Designing a minibinder against a Bacteroidota four helix bundle protein

The target was a four helix bundle protein from unclassified Bacteroidota, possibly one domain of a larger protein.

Target sequence: MSELRPRTKRFAVAIFRFCDALPEGPSVRVIRRQLMRSASSIGANYRAACHARSRAEFLSKMSVAEEEADETEYWLELLDELDHAPEVPLSKLRDEAHQITSMIIASIKTARKEQ

Starting minibinder: MSREDEIYEALLRVIEGDPEAKKLLETAESEEQFKSLASVFILLDIPDVSDEDAKAVAERAYREREARRQ

A model of the two together, with the target as the first chain:
Amino acid sequence: MSELRPRTKRFAVAIFRFCDALPEGPSVRVIRRQLMRSASSIGANYRAACHARSRAEFLSKMSVAEEEADETEYWLELLDELDHAPEVPLSKLRDEAHQITSMIIASIKTARKEQ
Amino acid sequence: MSREDEIYEALLRVIEGDPEAKKLLETAESEEQFKSLASVFILLDIPDVSDEDAKAVAERAYREREARRQ
């Protein structure tokens, strides 16, 4: 819905701020780049879904947003496994990513049921 | 009460409720690191905050920490 549009944008900004606070290092640099790309793509694809001209186009864009949300959760998990990030903000970002993923999945299910 | 004041007060409640978040912000080594971390907490824990407001409140929180250190 429209609430998810500003929420995914705020999430992307929060990810960027979090990445700005991460330590330097080659593994962190790789993950930071991937995380920034995937997190910002969630909102970009959700925005495209909001402008969809058909249910099929909407579902296609939402499926991409779901994939990007899942990838974002993966990169956050990897940061946790490698102990590269402060735990409190990481935990908050993982929880928000999970909530955004759940909302996207719910939206897809709703769109599939409508005639 | 201004919107900035409301967000700042909300940030203080988030920090007070989370000793590890409080410690993280108190021990941040640079102004940039402090403001980046504070912005994460603001954007995630406080509803309906724009990036502009998050930056302003993070800046204020940094100044308040520096004032306490004197």
């Amino acid at each position: 819905m429209s609430e998810l549009r500003p929420r995914t944008k705020r999430f992307a900004v929060a990810i960027f701020r979090f990445c700005d606070a991460l330590p330097e290092g080659p593994s962190v640099r790789v993950i930071r780049r991937q995380l920034m790309r995937s997190a910002s793509s969630i909102g970009a694809n959700y925005r495209a879904a909001c402008h969809a001209r058909s249910r099929a186009e909407f579902l296609s864009k939402m499926s991409v947003a779901e994939e990007e949300a899942d990838e974002t959760e993966y990169w956050l998990e990897l940061l946790d496994e490698l102990d590269h990030a402060p735990e409190v903000p990481l935990s908050k970002l993982r929880d928000e990513a999970h909530q955004i993923t759940s909302m996207i999945i719910a939206s897809i299910k709703t769109a599939r049921k409508e005639q | 009460m201004s919107r900035e004041d409301e967000i700042y007060e909300a940030l203080l409640r988030v920090i007070e409720g989370d000793p590890e978040a409080k410690k993280l912000l108190e021990t941040a080594e640079s102004e940039e690191q402090f403001k980046s971390l504070a912005s994460v907490f603001i954007l995630l824990d406080i509803p309906d905050v724009s990036d502009e407001d998050a930056k302003a409140v993070a800046e204020r929180a940094y100044r308040e920490r520096e004032a306490r250190r004197q």

All structures and outcomes here come from computed predictions, and no affinity was measured.

Trial 1. The swap L43F, in the binder's third helix, was predicted to make binding far worse. In the starting design, L43 rested against V13 and A14 on a target helix, but with phenylalanine the binder could no longer be placed reliably. A rigid aromatic ring may have been too bulky for the spot that leucine filled. L43 stayed.

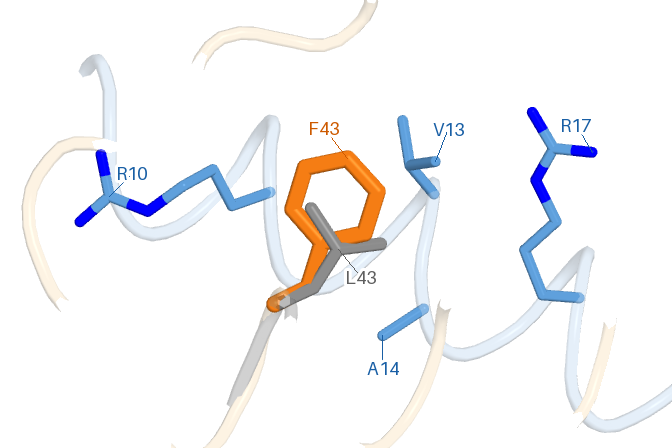
L43F beside target R10, V13, A14 and R17, with the old side chain in gray, the new one in orange and the target's residues in blue. Each close-up shows one of several predicted models, with close polar atoms joined by dashes; the text counts only contacts that most of the models share.

Trial 2. With Q33D, also in the third helix, the design was expected to be a much weaker binder. Q33 had only grazed the target's A21, yet the variant had no convincing binding mode. Aspartate is shorter than glutamine and brings a negative charge, possibly unwelcome near the target's D20, though so light an original contact explains little. The swap was dropped.

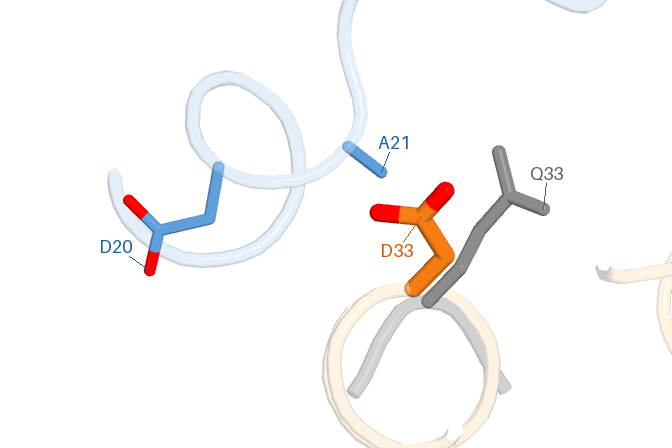
Q33D with target D20 and A21.

Trial 3. S36N in the third helix and D48G in the following loop were together expected to enhance affinity. S36 had just brushed the target's R17, D20 and A21, whereas the larger asparagine settled against them. Position 48 remained at the fringe of target R10 with either residue. The fuller contact at 36 is a plausible reason for the gain, but neither swap was tested alone. Both were carried into the new best design so far.

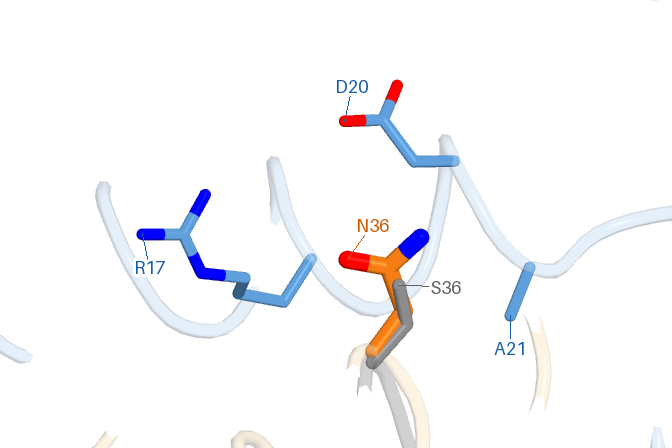
S36N with target R17, D20 and A21.

Trial 4. The pair Q33Y and N36Y was far inferior by the score. In the best design so far, Q33 now formed a hydrogen bond to the backbone of target A21, and N36 lay against the target's R17, D20 and A21. With tyrosines at both positions, no dependable complex emerged. The rings may have crowded the target helix, although either swap could have been responsible. Neither was kept.

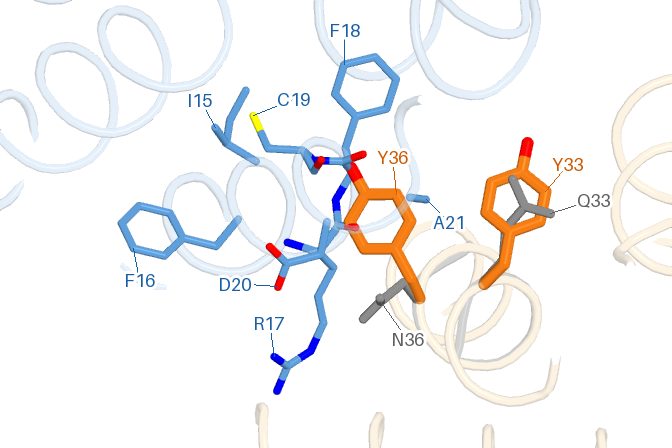
Q33Y and N36Y, with the variant laid onto the earlier design's pose, beside target residues I15 through A21.

Trial 5. E20I, in the binder's second helix, was expected to reduce affinity sharply. E20 had leaned on the target's V88, so a hydrophobic replacement might seem a natural match, but the variant's position on the target became uncertain. Perhaps this site needed a long, flexible side chain that could touch valine while keeping a polar tip in water. Glutamate was retained.

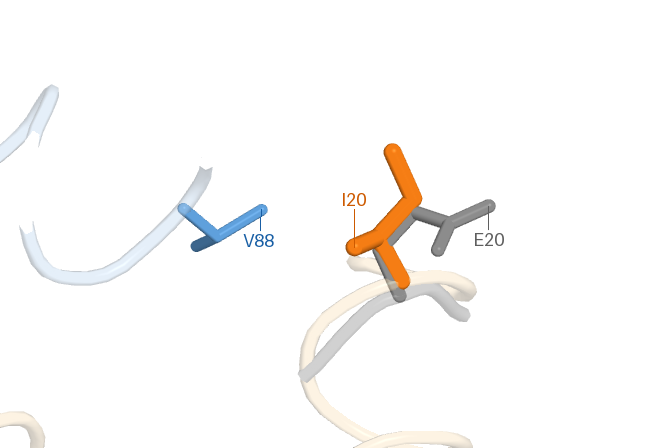
E20I with target V88.

Trial 6. The design carrying L43Y was predicted to bind far worse. Leucine's fit against the target's V13 and A14 gave way to a complex that could not be modelled with confidence. Tyrosine resembles the phenylalanine of trial 1 with a hydroxyl added, and the matching outcomes suggested that this position had little room for a ring. L43 remained.

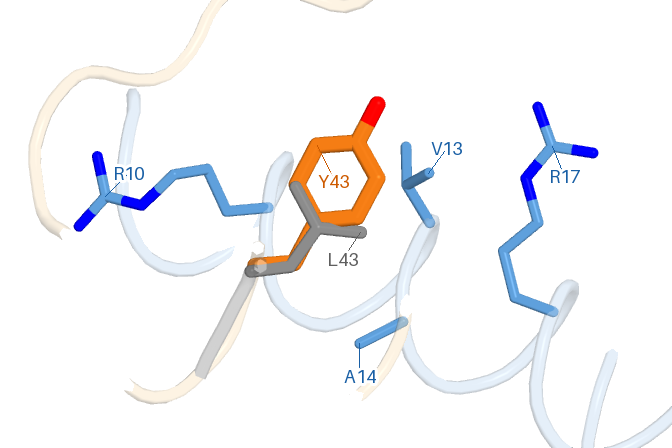
L43Y with target R10, V13, A14 and R17.

Trial 7. A much weaker binder was expected from F41S, in the third helix. F41 had covered the target's V88, P89 and K92, while the small, polar serine kept only a faint contact with K92. Elsewhere, the binder's D18 gained a salt bridge to K92, which apparently could not make up for the lost hydrophobic packing. The swap was discarded.

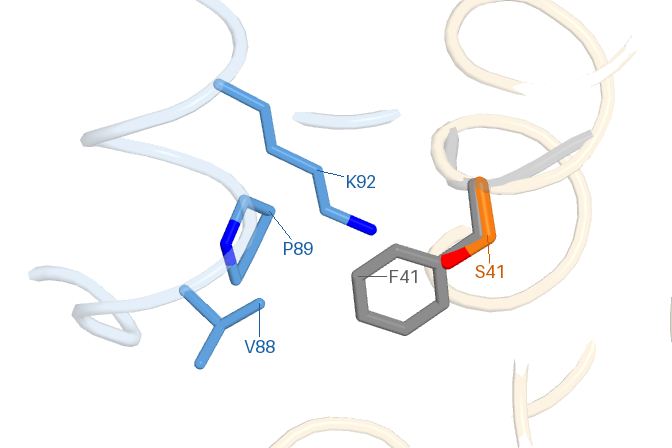
F41S with target V88, P89 and K92.

Trial 8. Q33L left the design far inferior by the score. Leucine sat against the target's A21, but it could not form the hydrogen bond that glutamine had made to that residue's backbone. Along with Q33D, this suggested a preference for glutamine's long, neutral side chain, whose amide can donate a hydrogen bond. Q33 was kept.

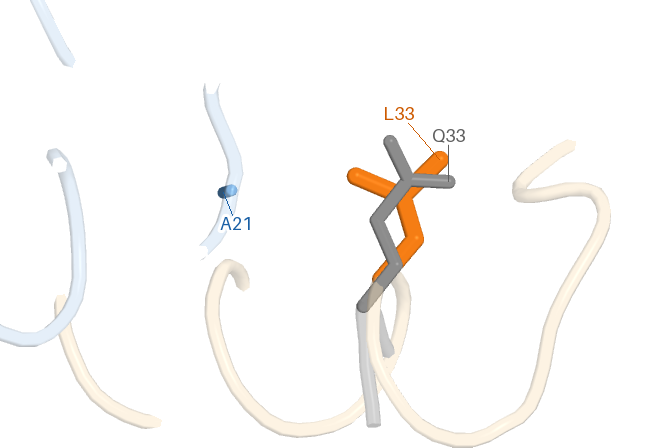
Q33L with target A21.

Trial 9. Combining L37Q in the third helix with D51N in the fourth was predicted to make binding much worse. L37 had contacted the target's A21, and D51 had rested on target V13 while forming a salt bridge with R17. The variant had no trustworthy placement. One swap made a hydrophobic contact polar and the other removed a charge partner for arginine, so either or both could have mattered. Both were dropped.

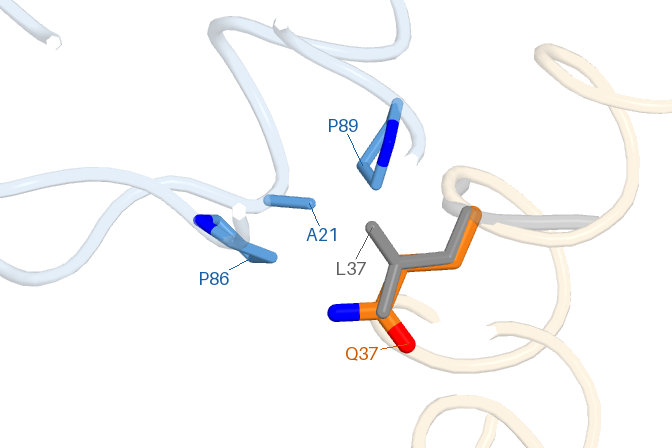
L37Q with target A21, P86 and P89.

Trial 10. A21F, in the binder's second helix, was expected to reduce affinity greatly. The binder's alanine had been only just in contact with the target's V88, and phenylalanine left the docking unresolved. A light contact need not mean free space: the ring may have collided with the target or disturbed the binder's own helices. Alanine stayed.

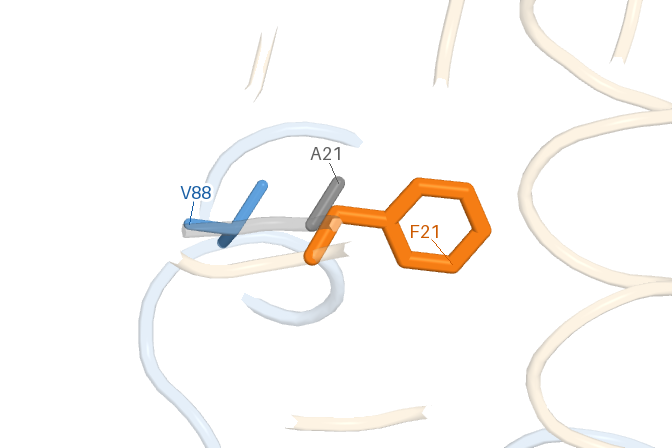
The binder's A21F with target V88.

Trial 11. With E20K, the design was expected to be a stronger binder. Lysine preserved the contact that glutamate had made with the target's V88 and added a salt bridge to the neighboring E87. Unlike the isoleucine of trial 5, it offered both a flexible hydrocarbon stem and a charged tip, and that charge now complemented the target's. This probably explained the gain, and E20K joined S36N and D48G in the best design so far.

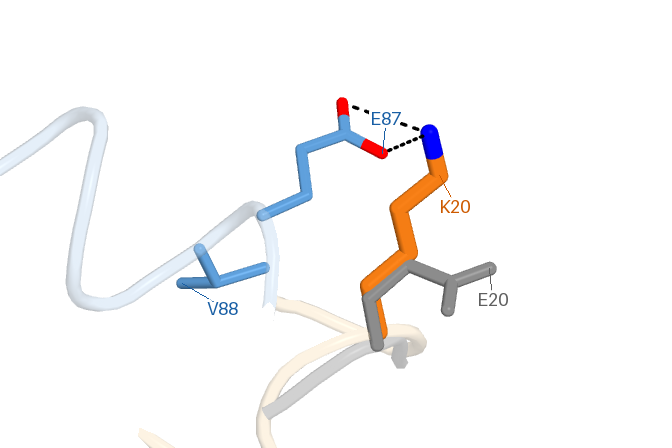
E20K with target E87 and V88.

Trial 12. F41S and L43I together were predicted to bind far worse. F41 had lain across the target's V88, P89 and K92, and L43 by now reached target R10 as well as V13 and A14. No reliable complex was found after the swaps. Since F41S alone had already carried a large predicted cost, this trial could not show whether isoleucine was tolerated at 43. Neither swap was adopted.

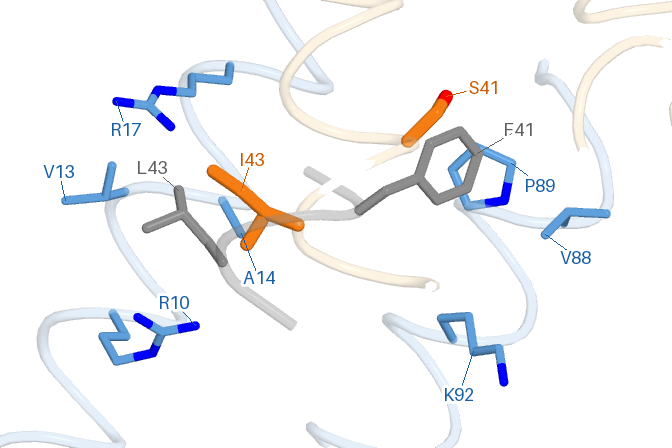
L43I and F41S with target R10, V13, A14, R17, V88, P89 and K92.

Trial 13. The swap V40A, in the middle of the third helix, was far inferior by the score. V40 had nestled against the target's R17 and F18, and with alanine the binder lacked a well-defined position. Trimming valine's methyl groups probably left a gap at the center of the interface, where even a small loss of packing can be costly. V40 was retained.

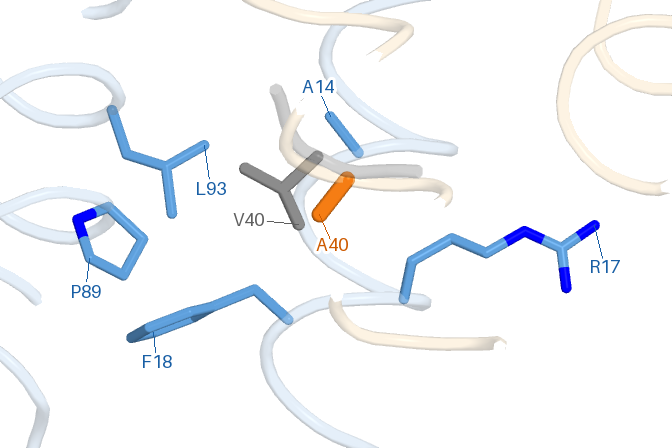
V40A with target A14, R17, F18, P89 and L93.

Trial 14. K55N, in the fourth helix, was expected to give a weaker binder. K55 had lain along the target's R17, despite bringing two positive charges close together. Asparagine removed that repulsion and made a hydrogen bond to R17, but gave up the packing. The contact from lysine's long side chain may have been worth more than the tidier electrostatics, and K55 stayed.

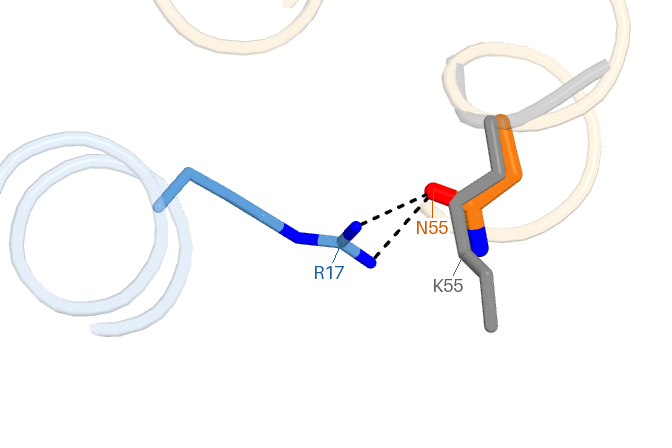
K55N with target R17.

Trial 15. L37F, in the third helix, was predicted to bind better. Leucine had contacted only the target's A21, whereas phenylalanine kept that contact and extended to P86, in a target loop, and P89, in the helix after it. Aromatic rings often sit well against proline, and here there seemed to be room for one to span the gap between these parts of the target. The swap became part of the best design so far.

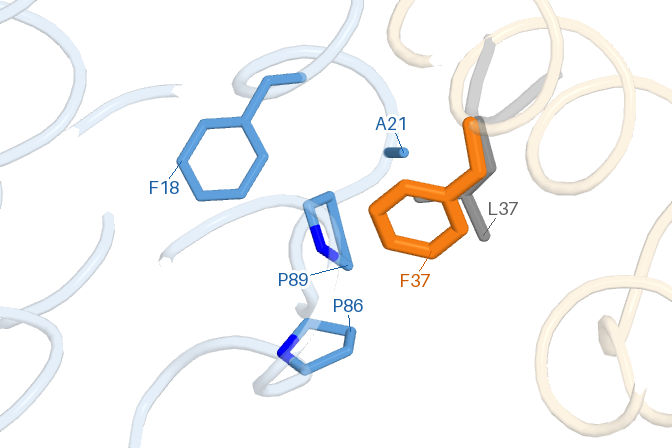
L37F with target F18, A21, P86 and P89.

Trial 16. S39Q in the third helix, paired with V49W in the following loop, was expected to reduce affinity. Glutamine kept serine's contact with the target's R17 and added a hydrogen bond, while tryptophan, like valine, merely skimmed target R10. Meanwhile, the binder's K55 lost its packing against R17. That echoed trial 14 and may have contributed, but the effects of the two swaps could not be separated. Neither was carried forward.

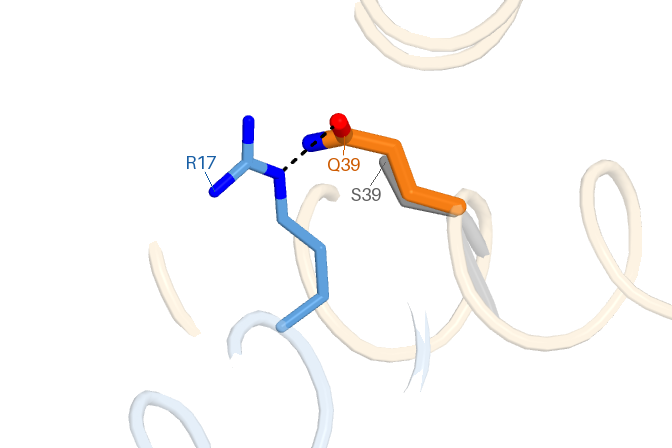
S39Q with target R17.

The best design overall came from trial 15 and carried E20K, S36N, L37F and D48G. It had a confidently modelled interface and was predicted to bind far better than the starting design.

Final minibinder: MSREDEIYEALLRVIEGDPKAKKLLETAESEEQFKNFASVFILLDIPGVSDEDAKAVAERAYREREARRQ

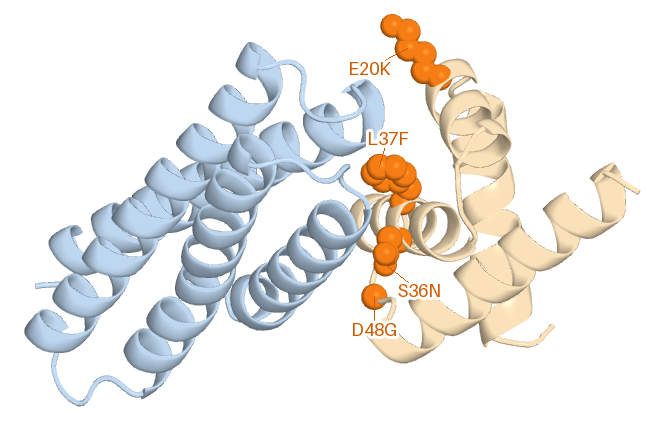
The whole final complex, with the target in pale blue, the binder in pale orange and the side chains that differ from the start as orange spheres.

For this target, the predictions favored a closely fitted hydrophobic face on the binder's third helix. That meant valine at 40 against the target's R17, F18 and P89, and leucine at 43 against R10, V13 and A14. Phenylalanine suited both 37, facing target A21, P86 and P89, and 41, facing V88, P89 and K92. The binder's L44, against target A14, K92, L93 and E96, and its L24, against the prolines, extended this surface, though neither was varied.

Around that core, the predictions favored polar side chains with the right reach and charge: glutamine at 33 for the backbone of target A21, lysine at 20 for target E87 and V88, and lysine at 55 alongside target R17. Asparagine at 36 and glycine at 48 were supported only as a pair. The binder's D45 and D51 formed salt bridges with target K92 and R17, respectively, but their individual value was not tested.

The predictions argued against shrinking the binder's V40 or F41, placing aromatic rings at its positions 21 or 43, using isoleucine at 20, and replacing Q33 with aspartate or leucine. They also gave no support to trading away existing packing for a new polar contact. The favored designs preserved the core and added contacts next to it.